Interviewer: The target is a nuclear transport factor 2 family protein from Alphaproteobacteria.

Target sequence: MNSDLSRAKQMAREFFDLANKDGLEAAVAILPDDCIWWNAKTVTDRKGILEVARSVTQQLAEPLSFTISTMTAEDDRVAVEAQSSALLTNGSRYANQYHFLFFLRGDEIARVNEHCDTDHAVSIFGALA

Starting minibinder: GKKVYAPPFFIPYKGENVFVIITAEEEKPGVFKVEVLNLNLNGPKVILEFTITDKKNDPKAVLKEAVKKLKELLQ

Structure prediction before any mutation:
Amino acid sequence: MNSDLSRAKQMAREFFDLANKDGLEAAVAILPDDCIWWNAKTVTDRKGILEVARSVTQQLAEPLSFTISTMTAEDDRVAVEAQSSALLTNGSRYANQYHFLFFLRGDEIARVNEHCDTDHAVSIFGALA
Amino acid sequence: GKKVYAPPFFIPYKGENVFVIITAEEEKPGVFKVEVLNLNLNGPKVILEFTITDKKNDPKAVLKEAVKKLKELLQ
């Protein structure tokens, strides 16, 4: 029981560790092809979130940094509260707060529900050029 | 050529606000194919595409022009 929940939390931690070390694209690339990524604005598969990761990454002046504040696990789910920040090439600073819900399937992340300040994300990344 | 990305944003499309990613890729010298991708459960879908010619071969200028042209097509 406790060792299974610790392993589940470690899987979520490894996703963010990879994002911090090698960038968003690298972290997304470890997800299975049929992984579902949801946020309040859209839902897509691995191909779609990979396009988002590439778009975001091209805007960054420094690596996007995630900091996990807490994790809660039950059954096949891990809830993660986290923060991220990065300076963009246009001089803006992105700094957001998240609640991620990871749905696990064996040793894979099958779905991610991403909750964040979507107004902030849109104002920083989604502004029309 | 290598694909370049504009920042993602929302556009009004067919009565809804949709989240899009604009990409540009050089198909031949100075000629760029621009795709506007909308995301969904079946992956990204191209909802608009057009060509931009830029003899200076400057991807940032192409993306800026692509956003401008997209705004014109939506109005």
């Amino acid at each position: 029981m406790n060792s299974d929940l610790s392993r589940a939390k470690q899987m979520a931690r490894e996703f963010f560790d990879l994002a911090n070390k090698d960038g968003l694209e690298a972290a997304v690339a470890i997800l299975p092809d049929d992984c579902i990524w949801w946020n309040a604005k859209t839902v897509t598969d691995r191909k779609g979130i990979l396009e988002v990761a590439r778009s975001v990454t091209q805007q960054l002046a420094e690596p996007l940094s995630f900091t996990i504040s807490t994790m809660t696990a039950e059954d096949d789910r891990v809830a993660v509260e986290a923060q991220s920040s990065a300076l963009l090439t246009n001089g803006s600073r992105y700094a957001n707060q998240y609640h991620f819900l990871f749905f696990l399937r064996g040793d894979e992340i099958a779905r991610v529900n991403e909750h964040c300040d979507t107004d902030h994300a849109v104002s920083i990344f989604g502004a029309l050029a | 050529g290598k694909k370049v990305y504009a920042p993602p944003f929302f556009i009004p499309y067919k009565g809804e606000n949709v989240f899009v990613i604009i990409t540009a890729e050089e198909e031949k010298p100075g000629v760029f194919k621009v795709e506007v991708l909308n995301l969904n459960l079946n992956g990204p879908k191209v909802i608009l595409e057009f060509t931009i010619t830029d003899k200076k071969n400057d991807p940032k200028a192409v993306l800026k022009e692509a956003v401008k042209k997209l705004k014109e097509l939506l109005q």

Every structure and outcome here is predicted, and none is measured. What does the binder mutation Y5R do?

Designer: The variant is predicted to bind more weakly. In the first strand, Y5 hydrogen-bonds to target E51 and lies against E51, R54, S55 and Q58. Arginine forms a salt bridge with E51, but loses some packing and brings its positive charge near target R54, which may outweigh that bridge.

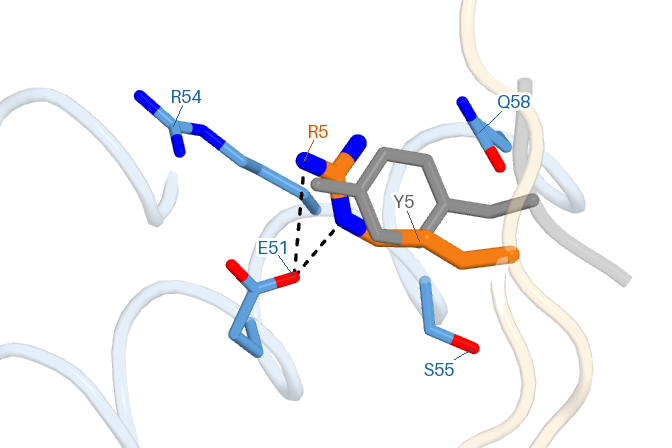
Y5R beside target E51, R54, S55 and Q58, with the old side chain gray, the new orange and the target blue. Only one of the repeated predictions is pictured each time, with dashes for its possible hydrogen bonds; only those that persist from model to model count as bonds in the text.

Interviewer: What about P8Y, L37I, L39P and L41V together?

Designer: A large predicted loss, with no reliable placement on the target. Binder L39 had rested on target T44 and G48, and binder L41 on target I36 and V43. Proline could distort the fourth strand, but no single mutation can be blamed.

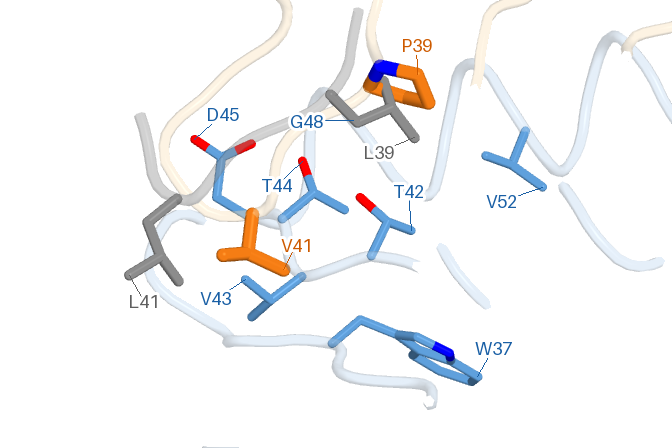
L39P and L41V overlaid on the reference pose, near target V43, T44 and G48.

Interviewer: And E16D?

Designer: The modelled interface improves, and this becomes the reference. Neither acidic side chain keeps a contact with the target from this third-strand position, so the contacts don't explain the gain.

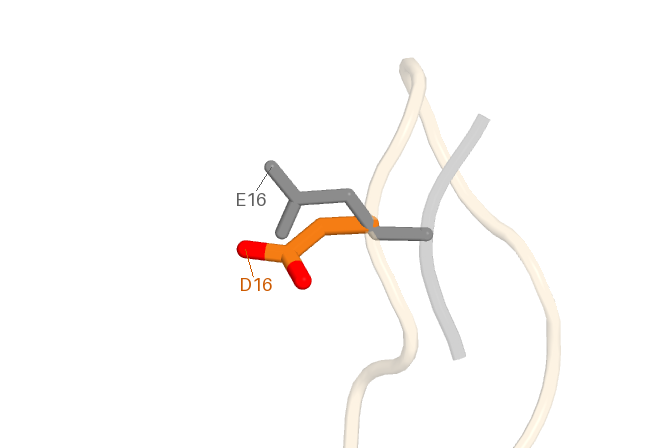
E16D, with no target residue close enough to draw.

Interviewer: How does L41I fare?

Designer: Predicted binding is essentially unchanged, so leucine stays. In this loop, packing against target I36, V43 and T44 gives way to a backbone hydrogen bond with V43, while binder G43 loses its bond to target D45. These changes may cancel.

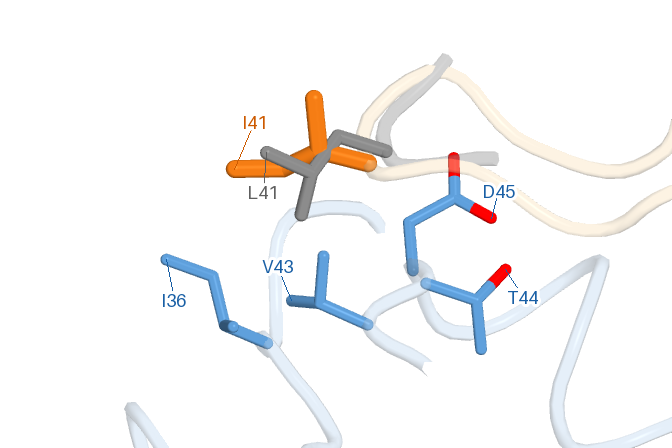
L41I beside target I36, V43, T44 and D45.

Interviewer: What happens with V4I, Y5L, L37Y and L41F?

Designer: The modelled interface deteriorates sharply, leaving no dependable pose. Leucine lacks the hydroxyl that binder Y5 offers target E51, and rings at binder positions 37 and 41 might crowd the surface, though these effects can't be separated.

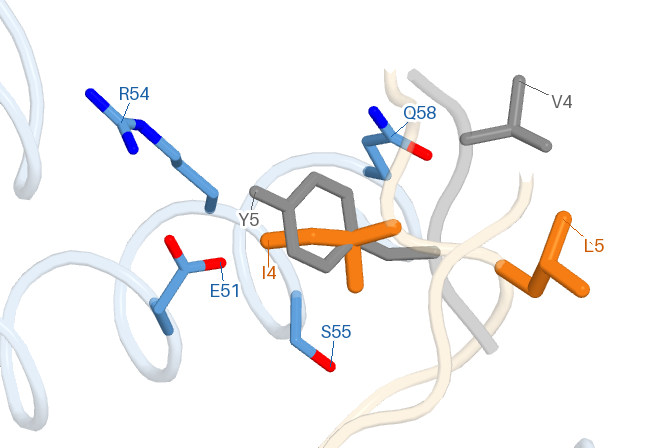
Y5L and V4I overlaid on the reference pose, near target E51 and Q58.

Interviewer: And P8F, F19E, I21V and G43Y?

Designer: Another large predicted loss, with the binder's position uncertain. Binder I21 had touched target E51, V52 and S55. Shortening it, placing a charge near V52 and adding rings to two loops could each contribute.

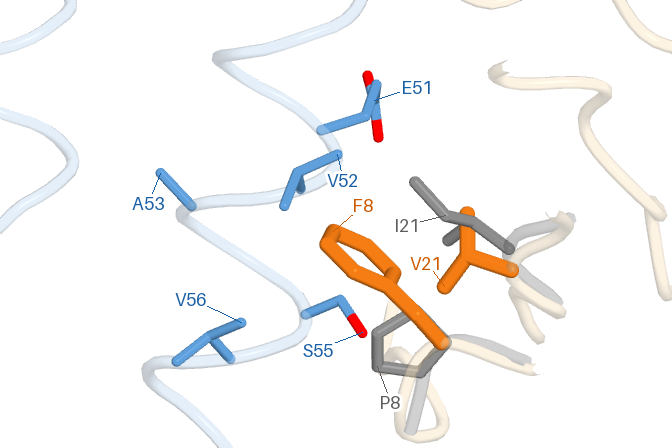
P8F and I21V overlaid on the reference pose, near target V52 and S55.

Interviewer: What does P44S do?

Designer: It is predicted to bind more weakly. The proline in the fifth strand sits against target K47, G48 and E51, whereas serine only grazes target T44 and G48. The ring probably fits the space that glycine leaves on the helix surface.

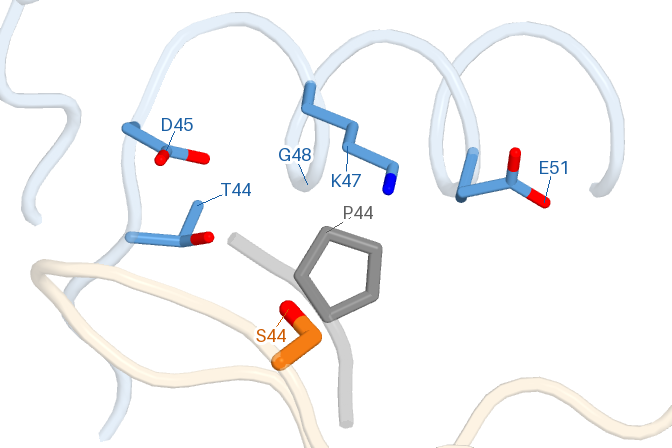
P44S beside target K47, G48 and E51.

Interviewer: How about L39R?

Designer: The predicted loss is large, and no convincing complex emerges. Leucine covers target T42, T44 and G48, a patch of small residues that seems poorly suited to a long, charged side chain.

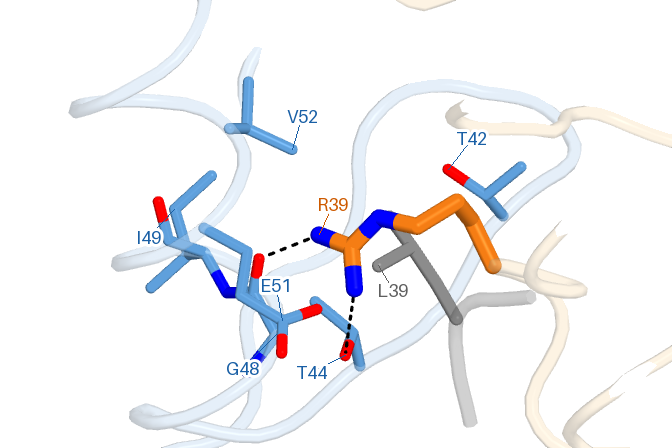
L39R beside target T42, T44 and G48.

Interviewer: And F19M?

Designer: A predicted gain, so M19 joins D16 in the reference. Both side chains merely brush target T42 and V52 from the third strand, which leaves the gain unexplained.

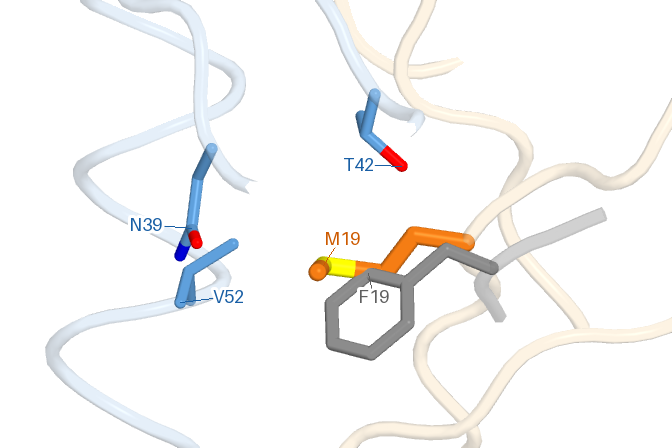
F19M beside target N39, T42 and V52.

Interviewer: What comes of V4F, P8L, M19L and L39V?

Designer: The modelled interface deteriorates. Binder L8 gains backbone hydrogen bonds to target F125 and A127, but neighbouring P7 loses its packing against target F125 and L128. Binder V39 also falls short of target T42. The new bonds apparently don't compensate, though no mutation is isolated.

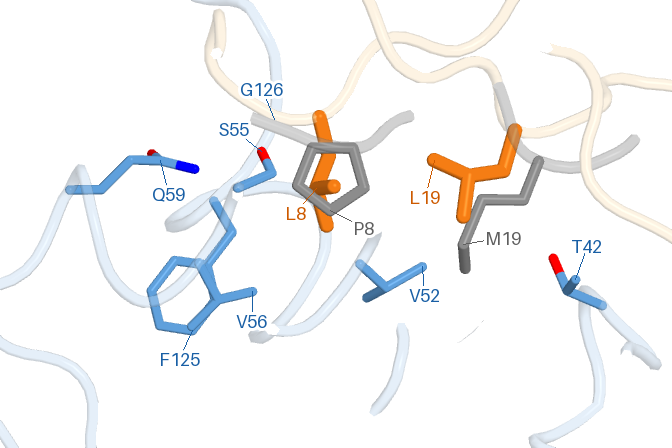
P8L and M19L near target T42, V52 and F125.

Interviewer: And V4Y, P8Y, L39G and V67F?

Designer: This variant is predicted to bind much more weakly. Binder Y8 reaches target V52, V56 and F125, but glycine at 39 gives up the packing against target T42 and G48. Binder I21 also loses target V52 and S55. That lost coverage is a plausible cause.

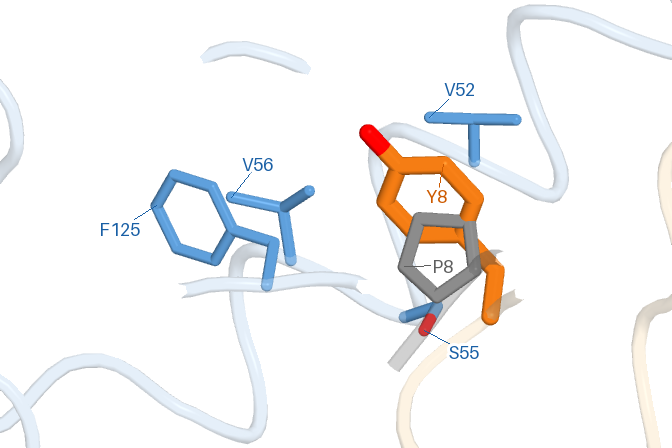
P8Y beside target V52, S55, V56 and F125.

Interviewer: What about P7N?

Designer: A large predicted loss. This loop proline nestles against target Q59, F125, L128 and A129. Asparagine adds a hydrogen bond to Q59 but loses L128 and A129, suggesting that this mostly nonpolar site prefers the ring.

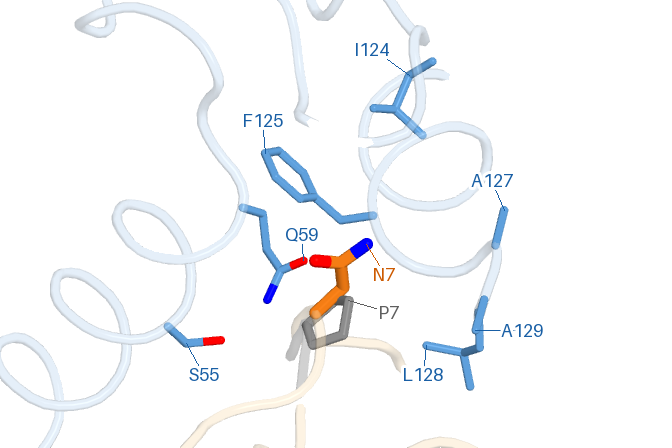
P7N beside target Q59, F125, L128 and A129.

Interviewer: How does Y5F fare?

Designer: The modelled interface deteriorates greatly. Phenylalanine keeps the backbone bonds and the packing against target R54, S55 and Q58, but loses both the hydrogen bond and the packing with target E51. Only the hydroxyl is removed, so it appears important.

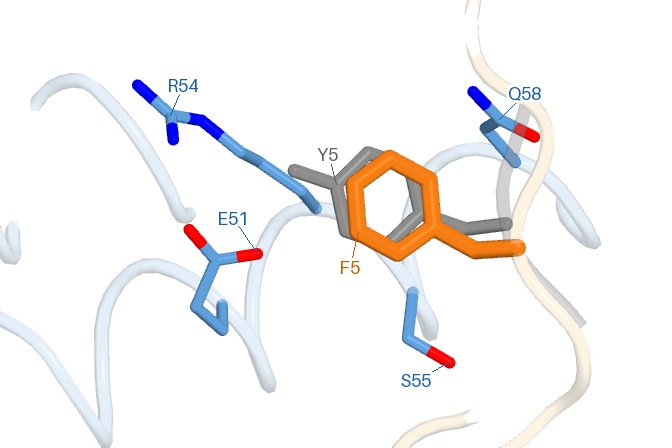
Y5F beside target E51, R54, S55 and Q58.

Interviewer: What happens with A6G, L37M, L41I and N42D?

Designer: The variant is predicted to bind more tightly, and all four mutations enter the reference. Binder G6 keeps the backbone bond to target S55, and binder M37 still touches target E51. Isoleucine now combines packing against target I36 and V43 with a backbone bond to V43. Binder D42 lightly touches target D45 and K47, perhaps drawn to the lysine's charge. L41I alone was neutral earlier, so the credit belongs to the group.

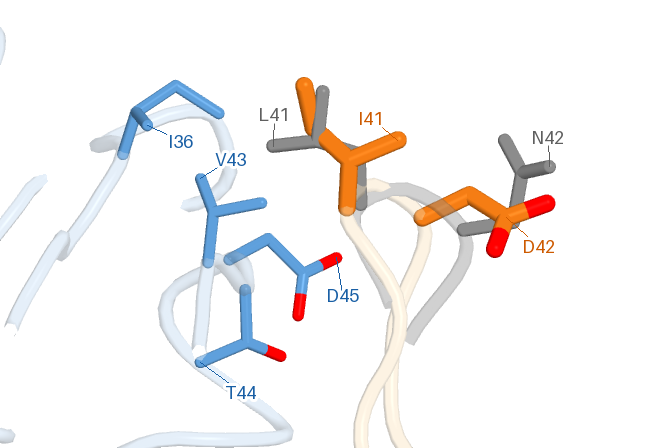
L41I and N42D beside target I36, V43, T44 and D45.

Interviewer: And Y5N?

Designer: A large predicted loss. Asparagine still hydrogen-bonds to target E51, but packs less, and the binder shifts, with its P7 losing target Q59 and A129. Alongside Y5F and Y5R, this suggests the site needs both ring and hydroxyl.

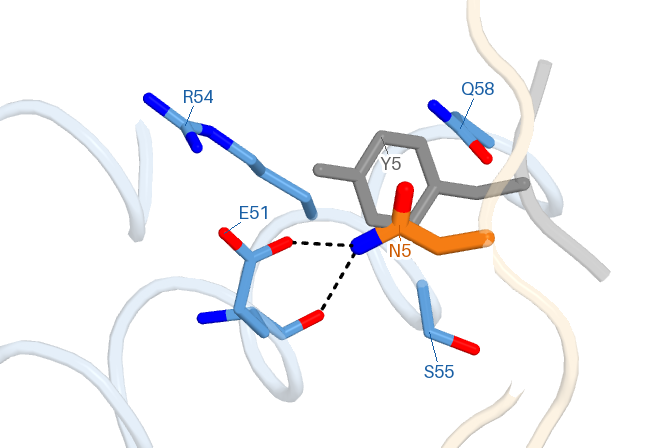
Y5N beside target E51, R54, S55 and Q58.

Interviewer: What does P44A do?

Designer: It is predicted to bind far more weakly, without a trustworthy pose. Since serine also loses, proline's fit against target K47, G48 and E51, or its rigidity, probably matters more than being small or nonpolar.

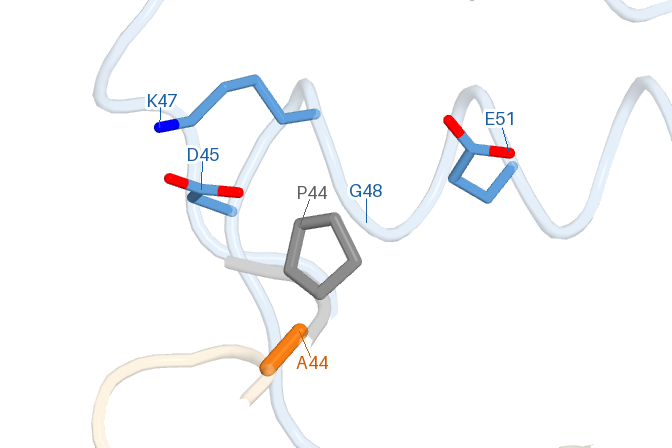
P44A overlaid on the reference pose, near target K47, G48 and E51.

Interviewer: How about P7T?

Designer: The modelled interface deteriorates sharply. Threonine hydrogen-bonds to the backbone of target F125 but loses target L128 and A129. As with asparagine, a polar bond seems a poor exchange for proline's packing.

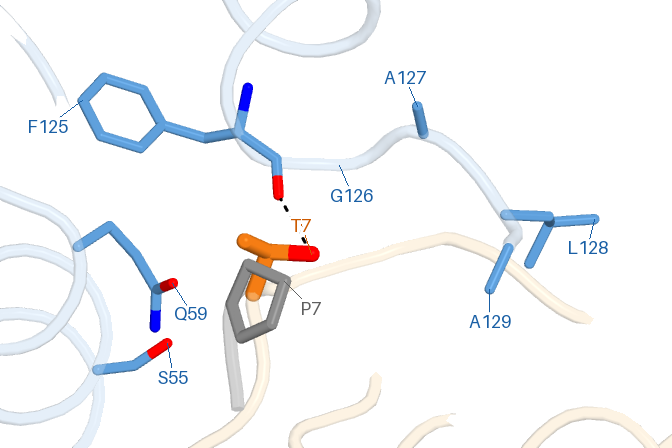
P7T beside target Q59, F125, L128 and A129.

Interviewer: And N40A?

Designer: Predicted binding is about level, and the reference keeps N40. This loop residue bonds to target T44 through its backbone, which alanine also does, so the side chain seems dispensable.

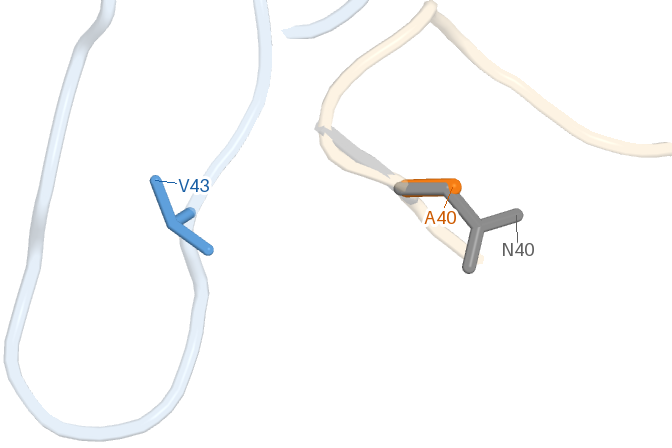
N40A beside target V43.

Interviewer: What comes of K3I, G6Q, L39Y and D42S?

Designer: A large predicted loss, with no credible docking arrangement. Tyrosine may be too bulky where leucine meets target T42, T44 and G48, but the other mutations could share the blame.

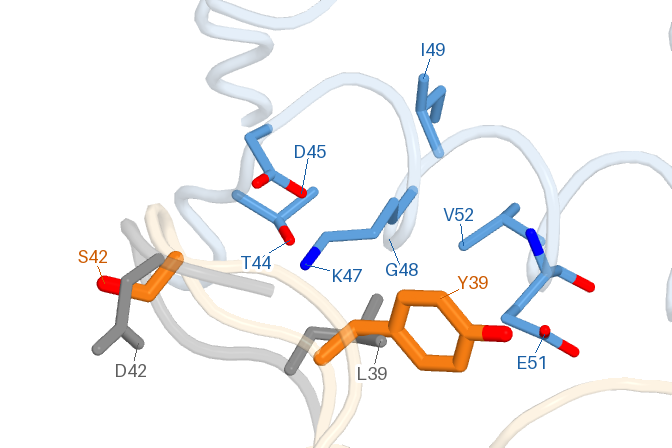
L39Y and D42S overlaid on the reference pose, near target T44, D45 and G48.

Interviewer: Which design is best overall?

Designer: The one carrying A6G, E16D, F19M, L37M, L41I and N42D. It is predicted to bind far more tightly than the start, and its interface is modelled with confidence.

Its sequence: GKKVYGPPFFIPYKGDNVMVIITAEEEKPGVFKVEVMNLNIDGPKVILEFTITDKKNDPKAVLKEAVKKLKELLQ

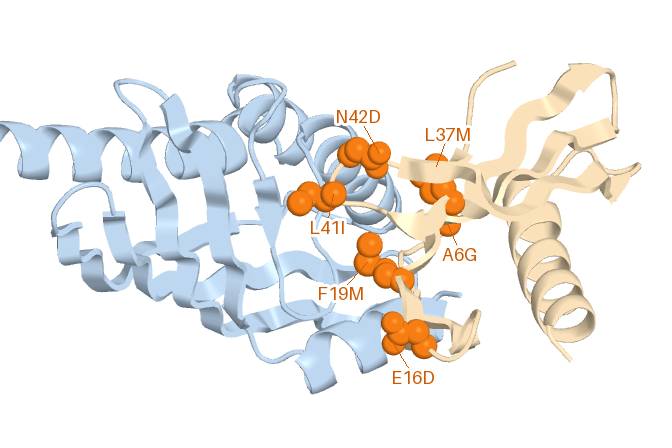
The whole final complex, target pale blue and binder pale orange, with side chains that differ from the start as orange spheres.

Interviewer: So what does this target want from a binder?

Designer: The predictions favor tyrosine at binder position 5, with its ring along the target helix and its hydroxyl on target E51. They favor proline at 7, against target Q59, F125, L128 and A129, and proline at 44, over target G48. Leucine suits binder position 39, covering target T42, T44 and G48; every variant replacing it loses, though only arginine appears alone.

Medium-sized nonpolar side chains complete the modelled interface, with binder I21 and M37 on the helix and binder I41 on target I36 and V43. Binder positions 6 and 40 contribute backbone hydrogen bonds and accept small residues. Predicted gains also come from positions with little or no contact, such as binder 16 and 19.

The predictions argue against arginine at 5 or 39, against stripping tyrosine 5 of its ring or hydroxyl, and against replacing proline 7 or 44, even when a replacement offers a new hydrogen bond.